The target was a phage tail assembly protein from a Pseudomonadota bacterium, possibly a single domain of it. Its site was mostly helical, mixing hydrophobic and polar side chains.

Target sequence: MFITETPEIEILEDKVRVKLAKPYSYAESGKTKFIDIPYMTTKQYRLLEMNEHSKSGEIEMFMTLTGMSENEIDLLSPADFVGCLGVISGFFLQLQTISQTYYTQSTALFLQRVQESLKA

Starting minibinder, 80 residues: SSIKEEIEDLVEDIESDLKEYKRKVKDAVVEYKDIMSDDDDDDKKRRRFRAYLRVAFRLSKFLKRIIKKVIRLIELLEEL

A model of the two together, with the target as the first chain:
């Protein structure tokens, strides 16, 4: 039986920090041990929505949210890459859950009032 | 009967879409949790997250479609 590893993450006020299982070195900047993924801004979300047709959408999204180049992303171990994708996917889950809660509730109330006014 | 009927039909359409949107979001939550808990290899997890992200973007488009229908409903109500 294998224990499935989840990424070691730290939830901070402005970002999620992912501790890398395999640190790497890029462009002589020393060893990178963490990837910081800032919470997504509305601008980033709109840019990602506009580029949804890209076949490499996950890489573009990764670059947009982390500021990393594709060459640097290619240095991540597969496990660390997937761990970061999990964090990024969680951002979208949170957005969709919030949207579903607030938008459907307000719209359902509006529709009820419309239906009541038509019966009057 | 034309404007009121159009409004009633659109209300039913939006209600149906809201139910579907709610179900799709619920399914997406389940899939995300399954991806996180399943012991797939890294390549399979990557493919599942990629597929999940495509669903997330399509959900955004679905919501935009609902919003457009709500805007049209408001326009019809102004004509009533």
């Amino acid at each position: 039986m294998f224990i499935t590893e989840t990424p070691e993450i730290e939830i901070l006020e402005d970002k999620v920090r992912v501790k890398l299982a395999k640190p790497y070195s890029y462009a002589e900047s020393g060893k990178t041990k963490f990837i910081d993924i800032p919470y997504m801004t509305t601008k980033q979300y709109r840019l990602l929505e506009m580029n949804e047709h890209s076949k490499s959408g996950e890489i573009e999204m990764f670059m947009t949210l982390t500021g990393m180049s594709e060459n640097e992303i290619d240095l991540l171990s597969p496990a660390d890459f997937v761990g970061c994708l999990g964090v990024i996917s969680g951002f979208f889950l949170q957005l969709q859950t919030i949207s579903q809660t607030y938008y459907t509730q307000s719209t359902a109330l509006f529709l009820q009032r419309v239906q009541e006014s038509l019966k009057a | 009967s034309s404007i009121k009927e159009e409004i009633e039909d659109l209300v039913e359409d939006i209600e149906s879409d809201l139910k579907e949107y709610k179900r799709k979001v619920k399914d997406a939550v389940v899939e995300y949790k399954d991806i996180m808990s399943d012991d797939d290899d890294d390549d399979k997890k990557r493919r599942r997250f990629r597929a999940y992200l495509r669903v997330a973007f399509r959900l955004s488009k679905f919501l935009k479609r609902i919003i457009k229908k709500v805007i049209r409903l408001i326009e019809l109500l102004e004509e009533l």

All structures, and all effects on binding, were computed rather than measured. Each step edited the best design so far, the parent.

## Step 1

We began with p.Val25Gln/p.Asp41Gly/p.Phe49Leu/p.Ile67Glu. Binder Val25 touched target Gln96 and Gln100; Phe49 covered Val82, Leu85, Gly86 and Ser89; Ile67 met Tyr103; and loop residue Asp41 had no steady partner.

The predicted outcome was a gain of affinity, making this the parent. Leu49 kept target Leu85 and Gly86, Glu67 kept Tyr103, Gln25 only grazed the surface, and Gly41 stayed free. No single edit could be credited.

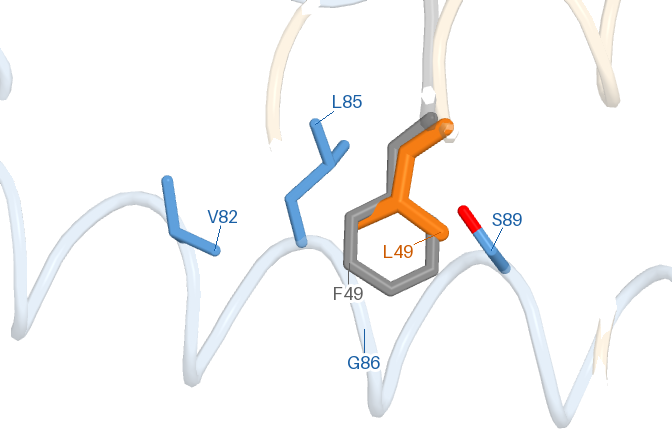
Binder p.Phe49Leu (old side chain gray, new orange) beside target Val82, Leu85, Gly86 and Ser89 (blue). Dashes in these pictures mark polar contacts in a single prediction; the discussion ignores those that don't recur across predictions.

## Step 2

Next, p.Ile66Leu changed a second-helix residue that brushed target Tyr103. The binder was predicted to hold just as tightly, so the parent stayed. Leucine was equally peripheral, which probably explained the tie.

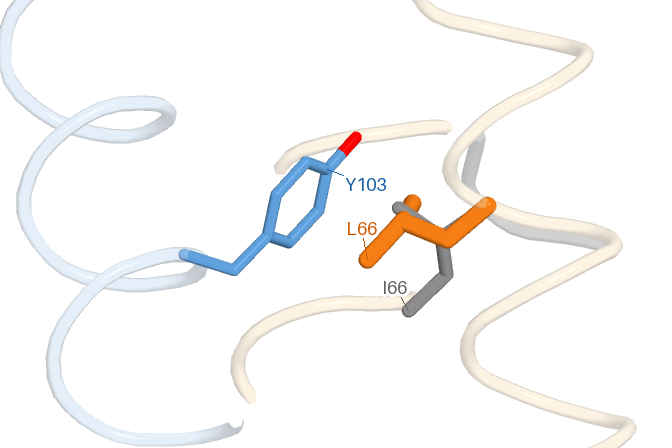
Binder p.Ile66Leu beside target Tyr103.

## Step 3

The edit p.Arg50Lys replaced a second-helix arginine lying against target Glu58. Modelled binding held steady, and the edit was dropped. Lysine still met Glu58 and hydrogen-bonded to the target's Lys55 backbone, suggesting that either positive side chain served.

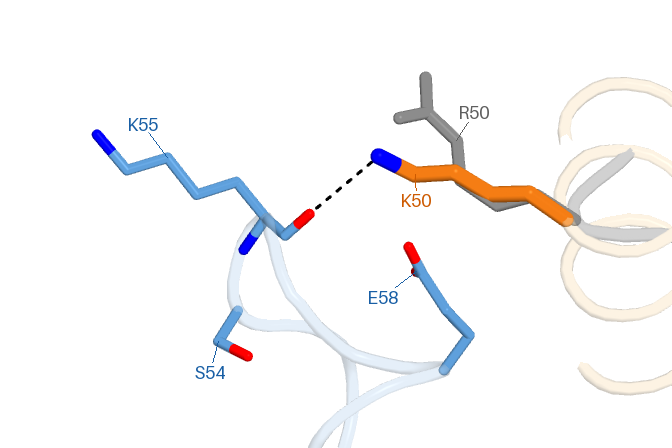
Binder p.Arg50Lys near target Lys55 and Glu58.

## Step 4

In the first helix, p.Lys4Arg replaced a lysine that touched target Leu118 and hydrogen-bonded to its backbone. Predicted recognition equalled that of the parent, which remained. Arginine reproduced both contacts, apparently adding nothing.

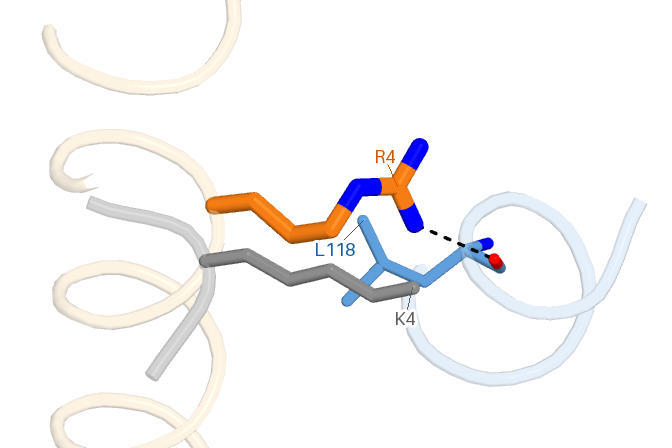
Binder p.Lys4Arg beside target Leu118.

## Step 5

Then came p.Ser37Arg/p.Leu53Gln/p.Lys64Glu/p.Leu73Met. Binder Ser37 had no steady partner, Leu53 touched target Met61 and Ser89, Lys64 lay near target Arg46, and Leu73 met Phe110.

Computed binding weakened, and the set was discarded. Arg37 stayed free, Gln53 hydrogen-bonded to target Ser89, and Met73 also reached Leu111 and Val114. Glu64 again faced a like charge, now target Glu49. That repulsion, or glutamine's polarity beside target Met61 and Phe92, may have hurt.

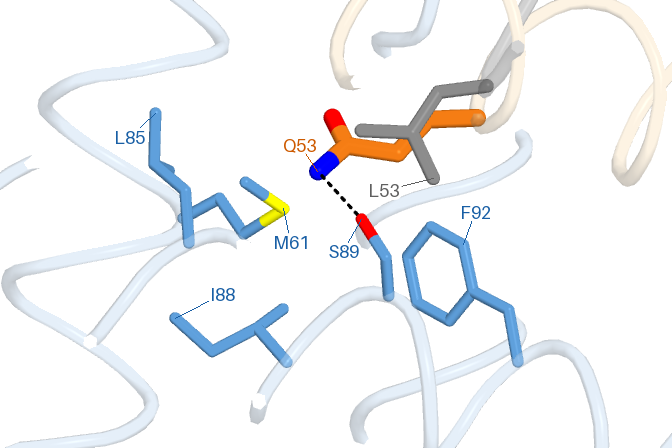
Binder p.Leu53Gln among target Met61, Ser89 and Phe92.

## Step 6

In p.Lys45Gln/p.Arg50Lys/p.Tyr52Phe/p.Leu77Gln, the old second-helix residues touched target Val82, Glu58, Leu93 and Val114, respectively.

The prediction was a loss of affinity, so the parent stood. The first three replacements kept their partners, but Gln77 scarcely reached Val114, and binder Asp42 lost target Pro78 and Ala79. Loosening at both ends of the helix was a plausible cause.

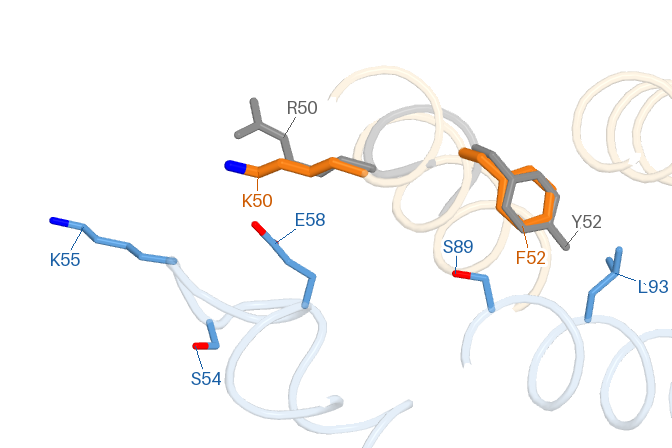
Binder p.Arg50Lys/p.Tyr52Phe with target Glu58 and Leu93.

## Step 7

The edit p.Arg46Tyr replaced a second-helix arginine that formed a salt bridge with target Glu58 and rested on Phe81.

It left the binder predicted to bind more tightly, and was carried forward. Tyrosine hydrogen-bonded to Glu58, kept Phe81 and added Leu85. Its ring probably covered this hydrophobic patch better, while its hydroxyl still satisfied the acid.

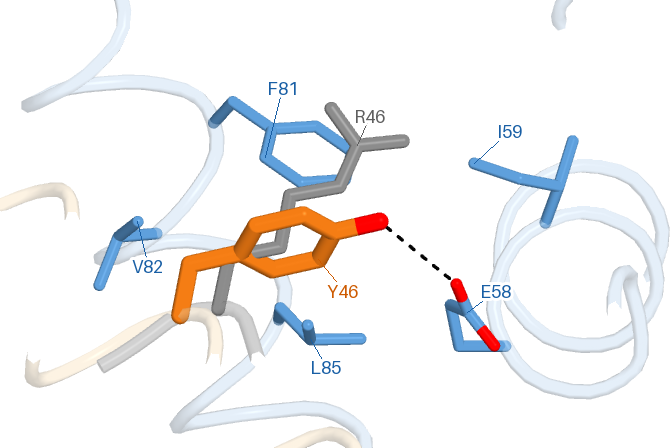
Binder p.Arg46Tyr among target Glu58, Phe81 and Leu85.

## Step 8

The pair p.Tyr21Leu/p.Lys61Arg involved both helices. Binder Tyr21 lay against target Gln100 and Thr104, and Lys61 formed a salt bridge with Glu52.

With these introduced, we saw tighter modelled binding and had a new parent. Leu21 retained only Gln100, while Arg61 kept the bridge and also pressed against Glu52. Either leucine's smaller size or arginine's broader charged group might have helped.

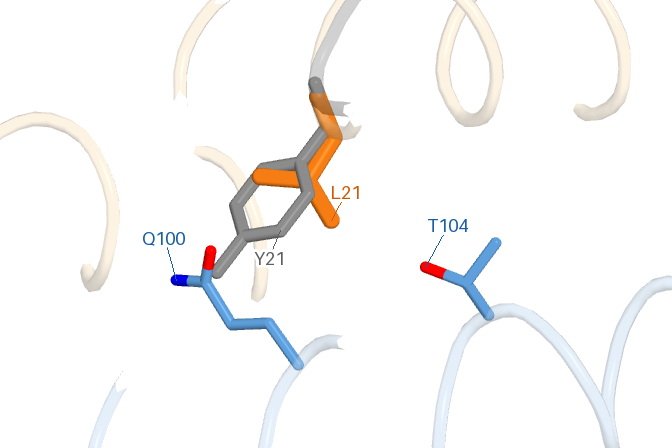
Binder p.Tyr21Leu near target Gln100 and Thr104.

## Step 9

Next was p.Leu59Ile/p.Glu67Ile. Binder Leu59 skimmed target Gln96 and Gln100, and Glu67 rested on Tyr103. Predicted recognition matched the parent's, and neither edit was kept. Both isoleucines made the same contacts as their predecessors, suggesting that charge at position 67 was dispensable.

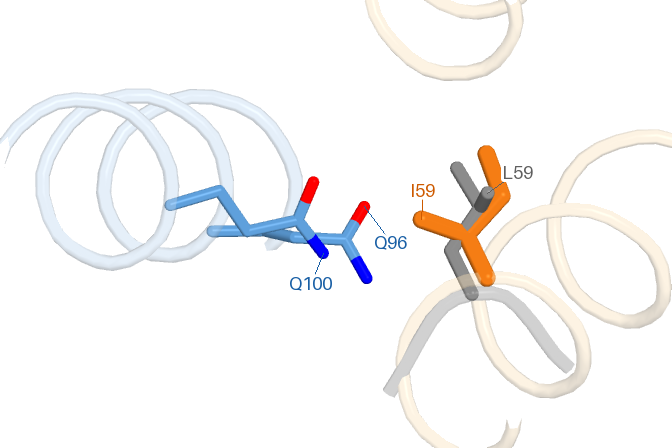
Binder p.Leu59Ile near target Gln96 and Gln100.

## Step 10

Now p.Leu53Gln came alone, replacing the leucine seated against target Glu58, Met61 and Ser89.

Computed binding weakened greatly, so leucine stayed. Glutamine touched Met61 and Phe92 and hydrogen-bonded to Ser89, while binder Phe57 lost target Met61. The hydrogen bond probably could not repay the cost of stripping water from an amide in hydrophobic surroundings, a reading that also fitted step 5.

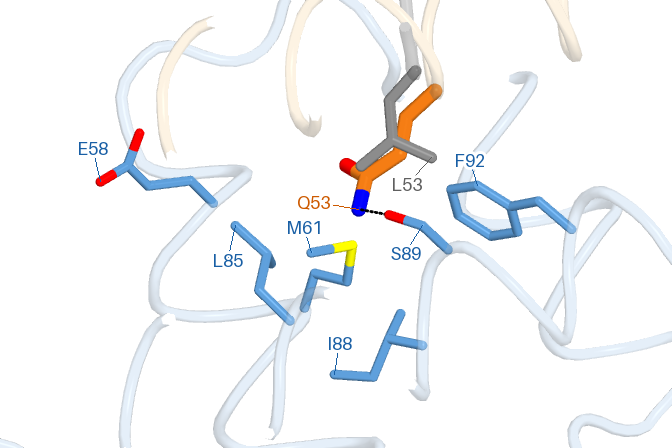
Binder p.Leu53Gln among target Glu58, Met61, Ser89 and Phe92.

## Step 11

The edit p.Val70Asp replaced a second-helix valine that grazed target Tyr103, Thr107 and Phe110. The predicted outcome was no appreciable change in affinity, and valine remained. Aspartate hydrogen-bonded to Tyr103 and Thr107, perhaps just offsetting the cost of partly burying its charge.

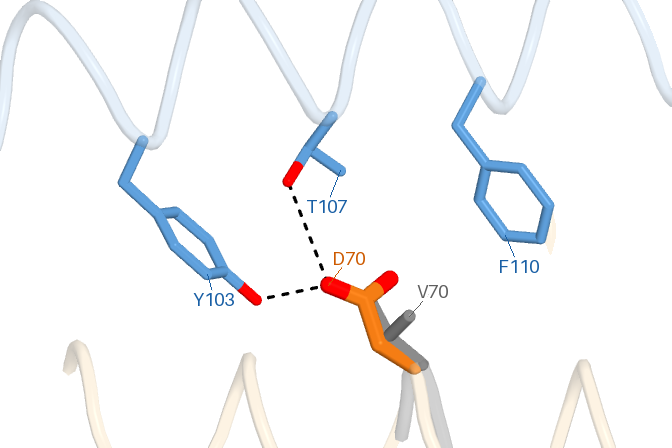
Binder p.Val70Asp near target Tyr103, Thr107 and Phe110.

## Step 12

Then came p.Met36Leu/p.Tyr46Phe/p.Ser60His/p.Ile66Trp. Binder Met36 touched target Gly86; Tyr46 engaged Glu58, Phe81 and Leu85; Ser60 hydrogen-bonded to Glu49 and Gln96; and Ile66 brushed Tyr103.

This variant was expected to bind far less tightly, and was discarded. It could not be placed reliably on the target, so no new contacts explained the result. Losing tyrosine's hydroxyl or crowding position 60 remained guesses.

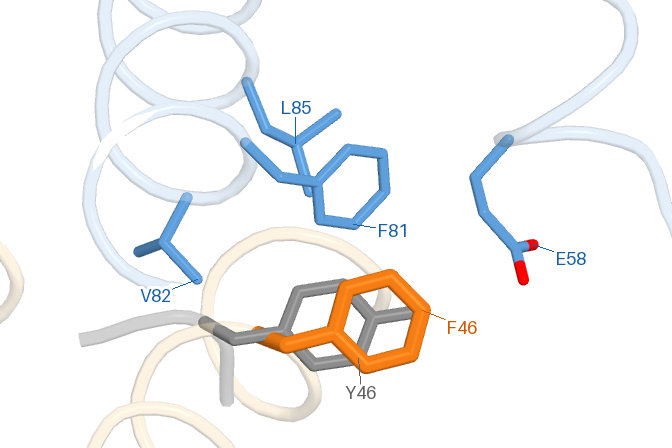
Binder p.Tyr46Phe with target Glu58, Phe81 and Leu85.

## Step 13

In p.Gln25Val/p.Tyr46Arg/p.Arg54Lys/p.Ser60Lys, three outgoing residues made hydrogen bonds: Gln25, by now, to target Thr97, Tyr46 to Glu58, and Ser60 to Glu49 and Gln96. Binder Arg54 grazed target Lys55.

We saw much looser modelled binding, and the parent stayed. Val25 touched target Gln100, Arg46 regained its Glu58 salt bridge, and Lys54 skimmed Glu52. Lys60 lay against target Tyr45 and Glu49 without serine's hydrogen bonds. Undoing step 7 probably contributed, as might the lost bonds.

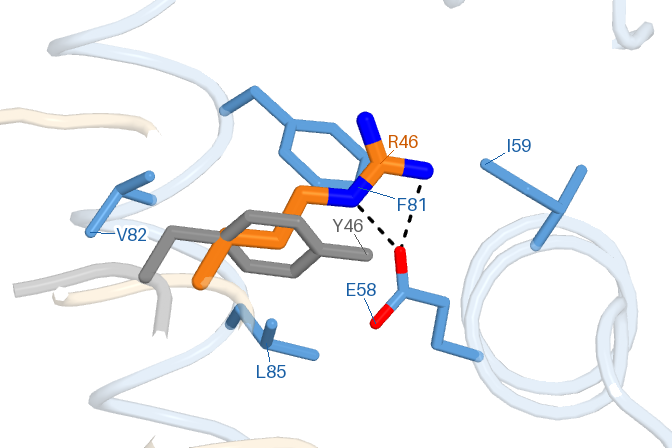
Binder p.Tyr46Arg among target Glu58, Phe81 and Leu85.

## Step 14

The edit p.Ile66Val shortened the side chain at the edge of target Tyr103. Predicted recognition equalled that of the parent, which was retained. Valine also made only glancing contact, again suggesting a tolerant position.

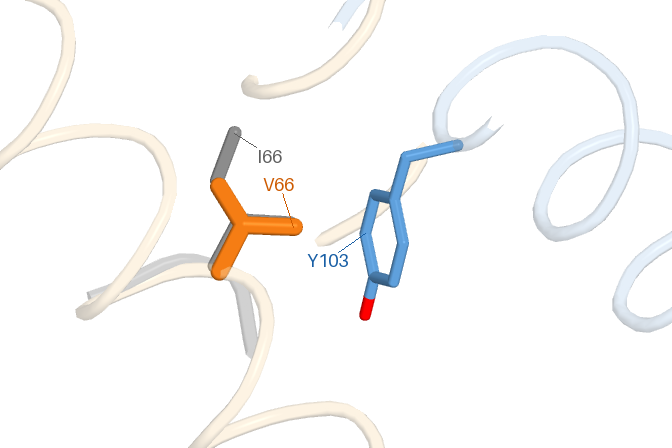
Binder p.Ile66Val beside target Tyr103.

## Step 15

With p.Arg61Lys/p.Leu80Phe, we changed the arginine paired with target Glu52 and the terminal leucine that skimmed Leu118. Computed binding was essentially unchanged, and the parent stood. Lys61 touched Glu52 without the salt bridge, while Phe80 settled on Leu118. The effects may have been small, or may have cancelled.

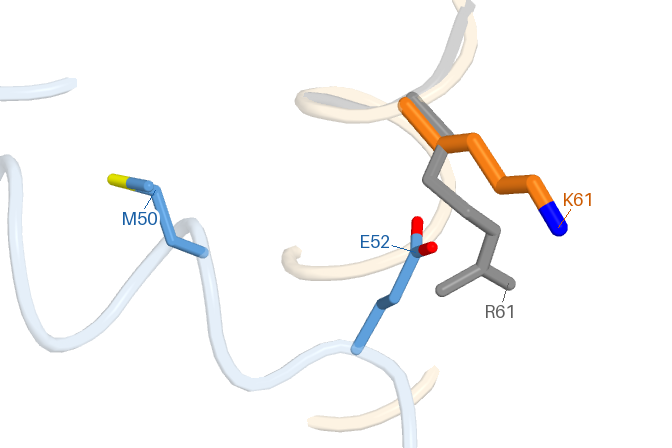
Binder p.Arg61Lys near target Met50 and Glu52.

## Step 16

In p.Gln25Met/p.Leu73Arg, the old glutamine hydrogen-bonded to target Thr97 and the leucine rested on Phe110.

The prediction was a large loss of affinity, and both edits were dropped. Met25 touched target Gln96, Thr97 and Gln100 without that bond, and Arg73 still met Phe110. The missing bond or the charge on a hydrophobic patch could have been responsible; neither was tested alone.

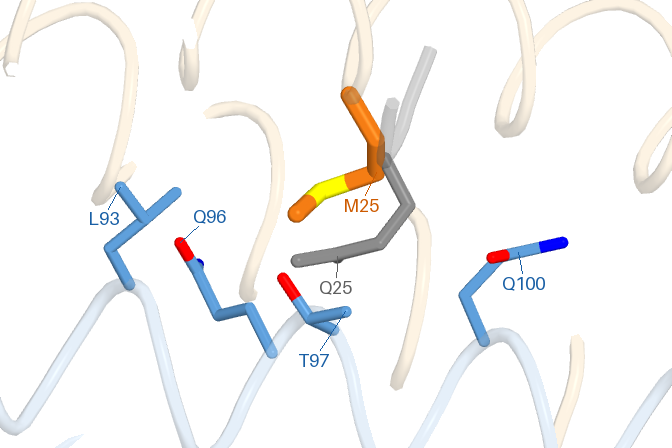
Binder p.Gln25Met near target Gln96, Thr97 and Gln100.

## What the predictions favored

The best design emerged at step 8, with far better predicted binding than the start. It carried p.Tyr21Leu/p.Val25Gln/p.Asp41Gly/p.Arg46Tyr/p.Phe49Leu/p.Lys61Arg/p.Ile67Glu.

Final sequence: SSIKEEIEDLVEDIESDLKELKRKQKDAVVEYKDIMSDDDGDDKKYRRLRAYLRVAFRLSRFLKRIEKKVIRLIELLEEL

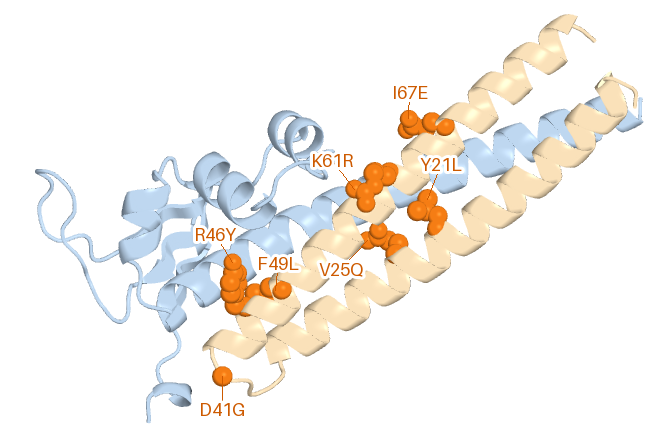
The final complex, with the target pale blue, the binder pale orange, and side chains differing from the start as orange spheres.

The clearest preferences lay on the binder's second helix: tyrosine at 46, joining target Glu58 to the Phe81 and Leu85 patch, and hydrophobic leucine at 53, against target Met61. Binder Tyr32 and Phe57 also made broad contacts but went untested.

Less certainly, because the edits were grouped, the predictions favored hydrogen-bonding glutamine at binder position 25, small polar serine at 60, arginine at 61 beside target Glu52, and leucines at 73 and 77 against target Phe110 and Val114. Conservative swaps at binder positions 4, 50 and 66 gained nothing. The predictions argued against glutamine at 53, even with its added hydrogen bond, and more tentatively against bulk at 60 or charge at 73.